Interviewer: The target is a DUF4440 domain-containing protein from Micrococcales, possibly just one domain of it: MADDELTGLMRSLEHRFWDAMVERDAAAAAALCDEPTMVAGASGAATIDRAMFTSMLMSDGWVLRSYEITDVVAHRVTDDVAVVAYRVHEDLEVDGEDVALDAADTSTWVRRDGTWVCALHTESILGDAYGRDRARS

The starting design is an 82-residue minibinder: RRLRELRRFIKRFFRGFPDDPVIRRYYRQILELVRELDEKGGSDDEIFRKIRRVLFKLAAEFPEYSFDAFILVAQVDNAVAQ

Predicted structure:
């Protein structure tokens, strides 16, 4: 069973990060990233430093309007390392059009000098695993 | 070696998309930019910026792939920084 205190902390960290993205507060969001952090998904993996993250968050053509995090589970790996997984619903505006996404996300949080930062984030788009709800065919 | 890795990342990224004429056009644009980069010895900041712009346009049109496009942009930027 996950530690309720740990799950609450991880949920709070995720909300701080996602709130910063909604507000386009690049300094607040970058401060929650390890330096560098890592991302991984279907297209592979990369390291991202805080400057690159800031540049991508502030890019023209997209806005995160709102999000809803559910189904949070957390696991303490060590006193200073925890992993969290959750479902997130995202409402975005991309090139002026409303877009809604449902994804499963994970984060690895590490505590450095009393401060938690995200060392790894992953995201997988939810839906028909074989693409039937997107393909319309 | 760096150019070969970039080609590999781009091919993997586009393999994950449905067969769609718009996506094929973006892929062809990026392949042409990679060819131009090869002709310039594998290093040209303006060509890398053009590749990034095409990837952002793709992400705007197919937002369900936006996180994956974000990863590819980071891979491209990391290749340029080295």
């Amino acid at each position: 069973m996950a530690d309720d205190e740990l799950t609450g902390l991880m949920r709070s960290l995720e909300h701080r990060f996602w709130d910063a993205m909604v507000e386009r507060d690049a300094a607040a969001a970058a401060a929650l990233c390890d330096e560098p952090t890592m991302v991984a998904g279907a297209s592979g993996a990369a390291t991202i430093d805080r400057a690159m993250f800031t540049s991508m968050l502030m890019s023209d053509g997209w806005v995160l309007r709102s999000y809803e995090i559910t189904d949070v589970v957390a696991h303490r790996v060590t006193d200073d390392v925890a992993v969290v997984a959750y479902r997130v619903h995202e409402d975005l505006e991309v090139d002026g059009e409303d877009v809604a996404l449902d994804a499963a996300d994970t984060s690895t949080w590490v505590r450095r000098d009393g401060t938690w930062v995200c060392a790894l984030h992953t995201e997988s788009i939810l839906g028909d695993a074989y693409g039937r709800d997107r393909a319309r065919s | 070696r760096r150019l070969r890795e970039l080609r590999r990342f781009i091919k993997r990224f586009f393999r994950g998309f449905p067969d769609d004429p718009v996506i094929r056009r973006y892929y062809r644009q990026i392949l042409e930019l990679v060819r131009e980069l090869d002709e310039k010895g594998g290093s040209d900041d303006e060509i890398f910026r053009k590749i990034r712009r095409v990837l952002f346009k793709l992400a705007a049109e197919f937002p369900e792939y936006s996180f994956d496009a974000f990863i590819l942009v980071a891979q491209v930027d990391n290749a340029v920084a080295q």

What is the site like?

Designer: It spans target strands carrying V39, I48 and H121, a helix carrying M52 and M56, and the G41–G44 loop. Every structure and outcome here comes from a prediction model, with no assay behind it. Each trial is compared with the template, the best design so far.

Interviewer: The first trial puts F67Y and A81N in the binder's fourth helix. The start has no reliable pose, so their earlier contacts are unknown. What happens?

Designer: Predicted affinity rises, and this becomes the template. Y67 rests on target G41, T122 and E123 and hydrogen-bonds to the H121 backbone, while N81 finds no steady partner. The added hydroxyl may anchor the helix, though neither mutation is isolated.

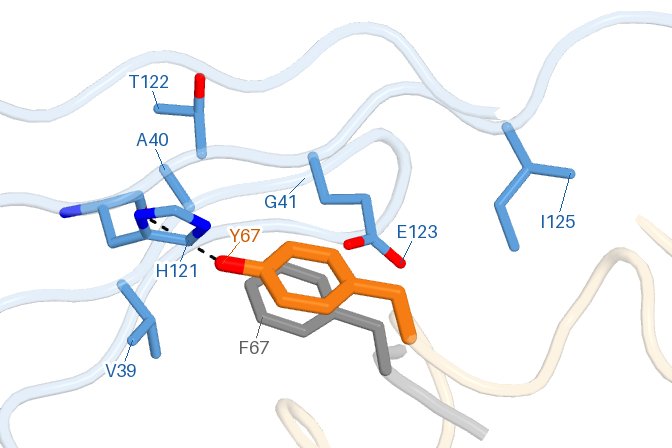
F67Y near target G41, H121, T122 and E123, with the old side chain gray, the new orange and target residues blue. The close-ups each come from a single predicted structure, whose polar contacts are dashed; the text goes by what most predictions agree on, which may be fewer bonds.

Interviewer: What about S66F, where the serine only grazes target L101?

Designer: Computed binding goes up sharply, so it is kept. F66 nestles against target W62, L92 and V94, probably covering a hydrophobic patch that serine cannot fill. Binder E64 also gains a salt bridge to target R134.

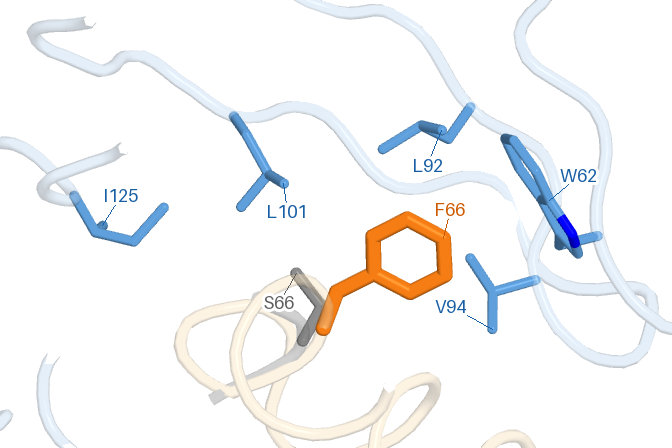
S66F among target W62, L92, V94 and L101.

Interviewer: Next come R1S and F70M. R1 has no steady contact, and F70 lies against target M56 and W62.

Designer: The pair ranks far worse. S1 stays free, while M70 reaches target V39, I48, F53 and M56 but leaves W62. A flexible chain may replace the ring poorly, despite its wider reach.

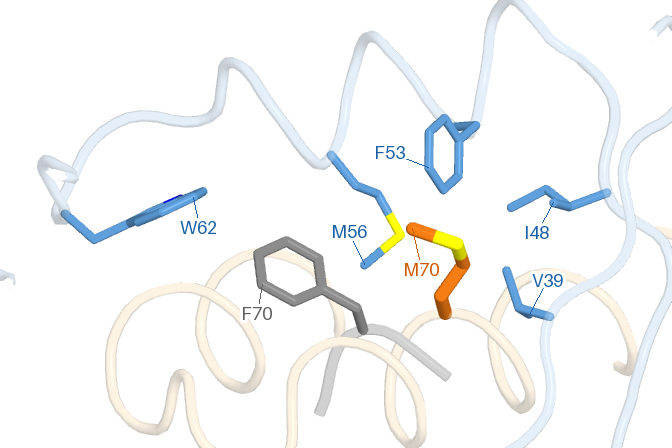
F70M with target V39, I48, F53, M56 and W62.

Interviewer: And F56H with E64M? F56, in the third helix, covers target S59, G61 and W62. E64 touches target I125 and pairs with R134.

Designer: Predicted affinity falls steeply. H56 holds only G61, and M64 meets target I125 and A129 without the salt bridge. Lost packing, lost charge pairing or both could be responsible.

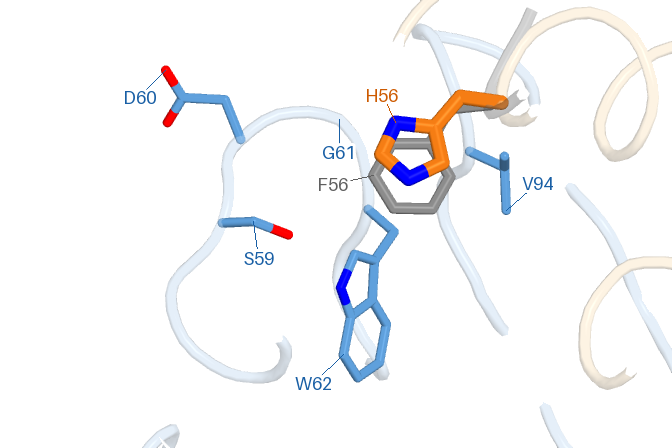
F56H beside target S59, G61 and W62.

Interviewer: How about R53H and A74L? R53 has no steady partner, and A74 touches target I48.

Designer: They rank about level with the template, which stays. H53 brushes target D95, and L74 spreads over A46, I48 and M52. There seems to be room for leucine, without clear benefit.

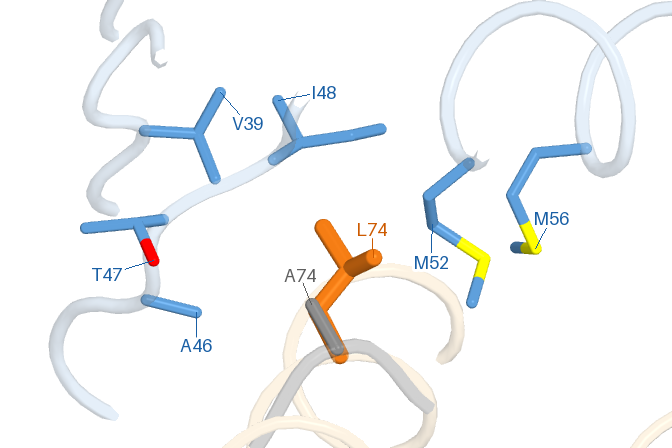
A74L near target A46, I48 and M52.

Interviewer: Take D68I with F70W. D68 hydrogen-bonds to target S43 and the A42 backbone, and F70 sits on M56 and W62.

Designer: Computed binding goes down a long way. W70 keeps those partners and adds target F53, while I68 touches the loop without hydrogen bonds. Stripping those polar contacts is a plausible cause, as is tryptophan's bulk.

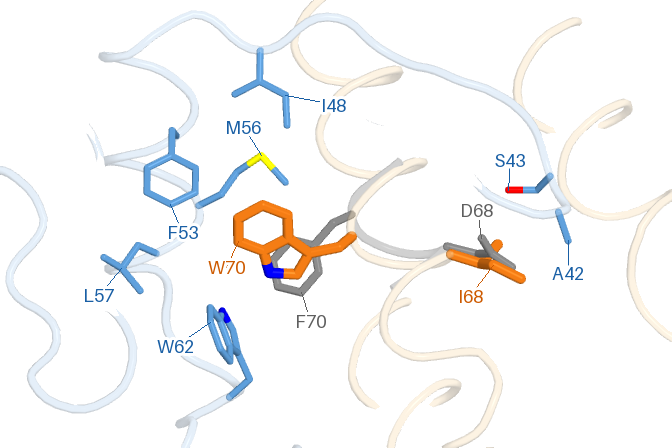
D68I and F70W with target A42, S43, F53, M56 and W62.

Interviewer: What of F56N and Y67G? F56 contacts target S59, G61 and W62, and Y67 lies along H121 to E123.

Designer: They score far below the template, with no dependable pose. Removing both rings presumably costs too much packing, and glycine can also loosen a helix.

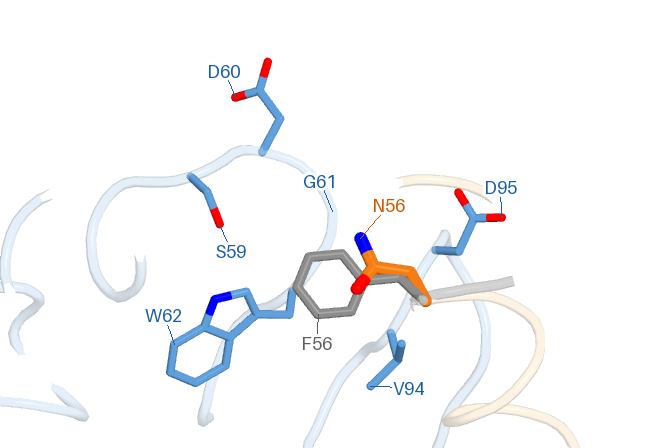
F56N near target S59, G61 and W62.

Interviewer: Suppose E64M comes with Y67I, changing the partners of target R134 and H121.

Designer: That is predicted to destabilize the complex greatly, and the model cannot place the binder reliably. Neither side chain can supply the original salt bridge or hydrogen bond, which may explain it.

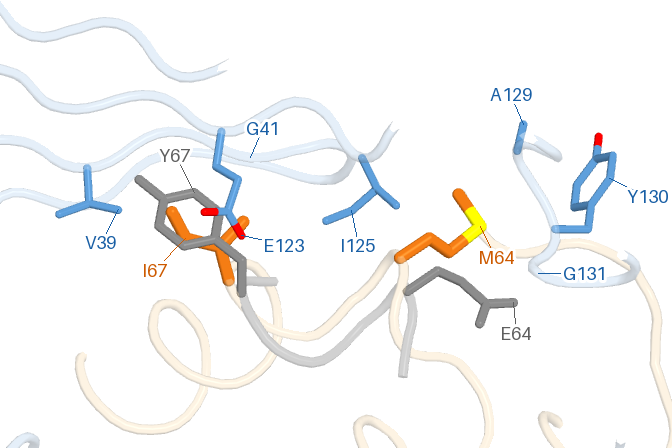
E64M and Y67I near target G41, E123, I125 and A129.

Interviewer: And A60I with P63M? A60 sits against target V94 and E97, and P63 against V99.

Designer: This ranks much worse, again with an uncertain pose. Larger residues may crowd the target here, or losing proline may alter the start of the fourth helix.

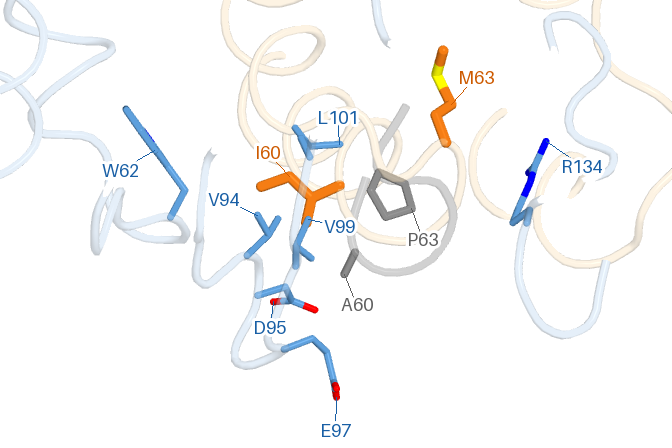
A60I and P63M overlaid on the template's pose, near target V94, E97 and V99.

Interviewer: Now R53K and D68Q. R53 is unengaged, and D68 bonds to target A42 and S43.

Designer: Predicted affinity holds roughly steady, so the template stands. K53 stays free. Q68 keeps the A42 backbone bond and touches S43, suggesting that a negative charge is dispensable here.

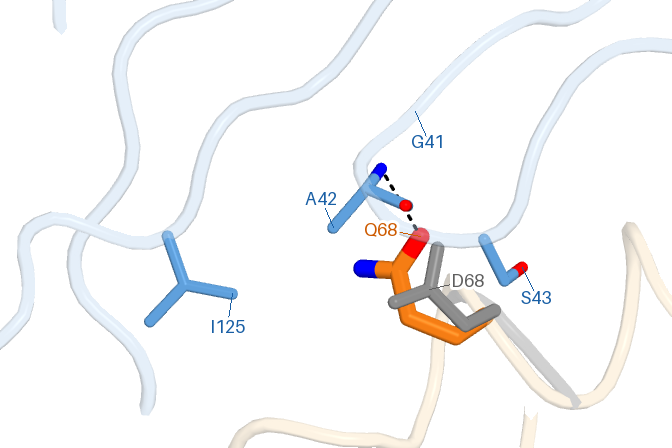
D68Q beside target G41, A42 and S43.

Interviewer: What if D68Y changes that loop contact, alongside D77R, where the aspartate touches target M52?

Designer: Predicted affinity falls heavily. R77 still touches M52. Y68 hydrogen-bonds to target S43 and the A129 backbone but loses the A42 bond. That loss might matter, as might the reversed charge at binder position 77.

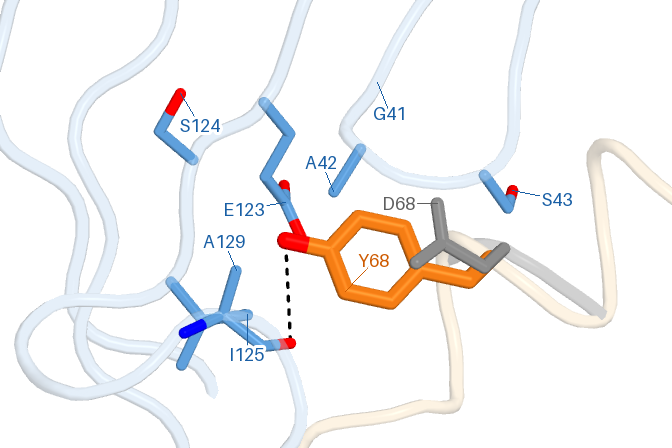
D68Y near target A42, S43 and A129.

Interviewer: Then A59L and F70Y? A59 just brushes target V94, and F70 contacts M56 and W62.

Designer: They score well below the template. L59 still only brushes V94, while Y70 exchanges W62 for I48. Binder F66 also loses target L92, and E64 its salt bridge. The hydroxyl may suit this greasy surface poorly.

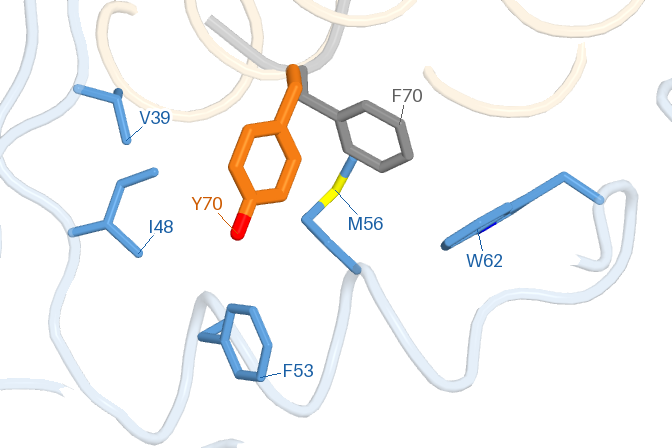
F70Y among target I48, M56 and W62.

Interviewer: Consider E64Q with D68Y, at the acids that bond to target R134 and the A42–S43 loop.

Designer: Computed binding goes down drastically, leaving no trustworthy pose. Both earlier designs that replace E64 also do badly, as does the other with Y68, so either mutation could be responsible.

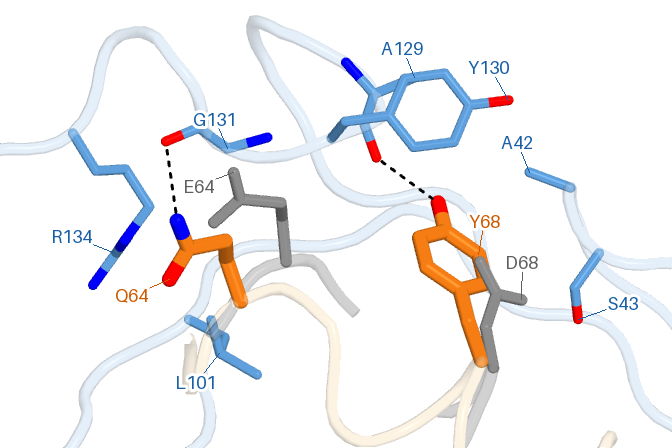
E64Q and D68Y near target A42, S43 and R134.

Interviewer: How do F13L and Y67G fare? F13, in the first helix, skims target S43, and Y67 bonds to the H121 backbone.

Designer: They rank far worse. L13 skims S43 as before, but G67 merely grazes target A42 and I125. Losing tyrosine's packing and hydrogen bond is the likelier cause.

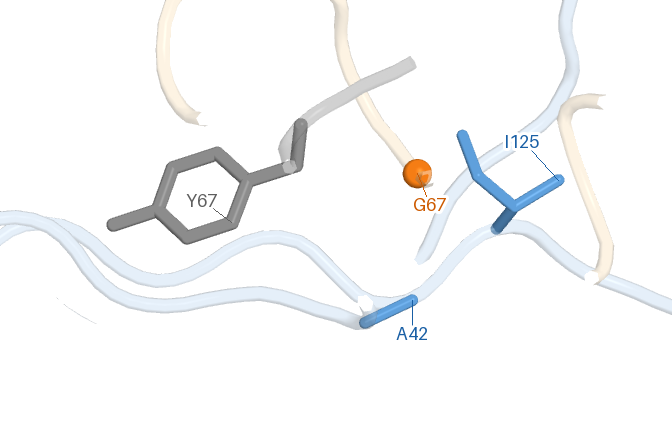
Y67G near target A42 and I125, with the old binder overlaid on the new pose.

Interviewer: What about R52L and D68E? R52 hydrogen-bonds to target S59, and D68 to A42 and S43.

Designer: They are predicted to stabilize the complex, and both enter the template. L52 trades its hydrogen bond for hydrophobic contact with target M56. E68 keeps the loop bonds and adds the S43 backbone and contact with G41, perhaps through its longer reach. Either could account for the gain.

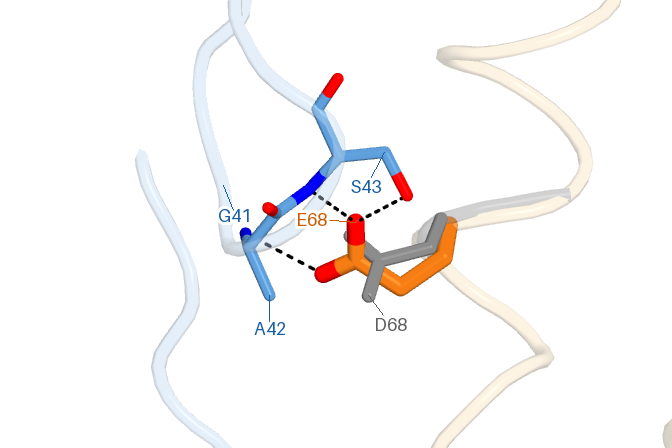
D68E against target G41, A42 and S43.

Interviewer: And R12N with L72V, where neither original residue steadily touches the target?

Designer: Computed binding is essentially unchanged, and neither is kept. N12 grazes target S43 and V72 has no steady partner, so both appear peripheral.

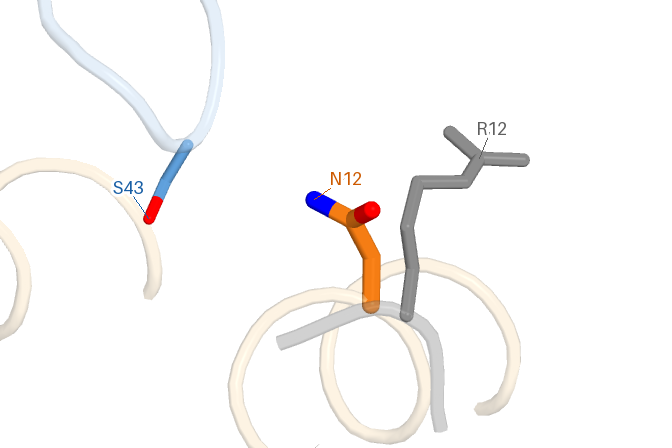
R12N near target S43.

Interviewer: Which design comes out best?

Designer: The one carrying R52L, S66F, F67Y, D68E and A81N, which ranks far better than the start and has a confidently predicted interface: RRLRELRRFIKRFFRGFPDDPVIRRYYRQILELVRELDEKGGSDDEIFRKILRVLFKLAAEFPEYFYEAFILVAQVDNAVNQ

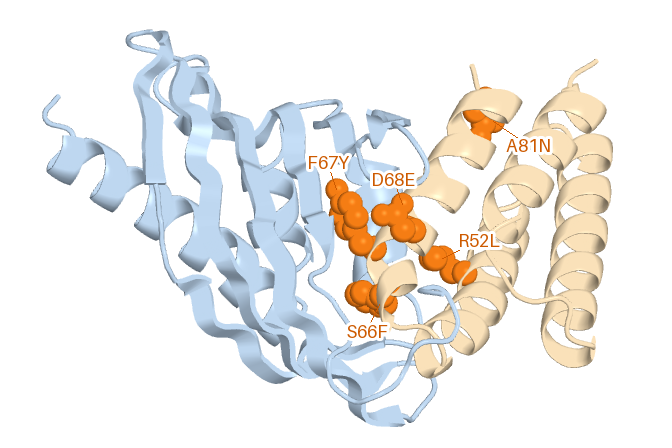
The final complex, with the target pale blue, the binder pale orange and side chains that differ from the start as orange spheres.

Interviewer: So what does this target want?

Designer: The predictions favor a fourth helix rich in aromatics, supported by the third. The clearest evidence is for binder F66 on the target's W62, L92, V94 and L101 patch, the only mutation made alone. Paired mutations point to F56 and F70 flanking target W62, Y67 bonding to the H121 backbone, and a polar residue at binder position 68 that bonds to the A42 backbone. The best design uses glutamate there, with L52 on target M56. Binder E64 seems worth keeping, although its final contact is with target I125 and the salt bridge is absent.

The predictions disfavor designs that replace F56, Y67 or F70, put isoleucine or tyrosine at binder position 68, or change A60 and P63 together to larger residues. Extra contacts alone do not ensure higher predicted affinity.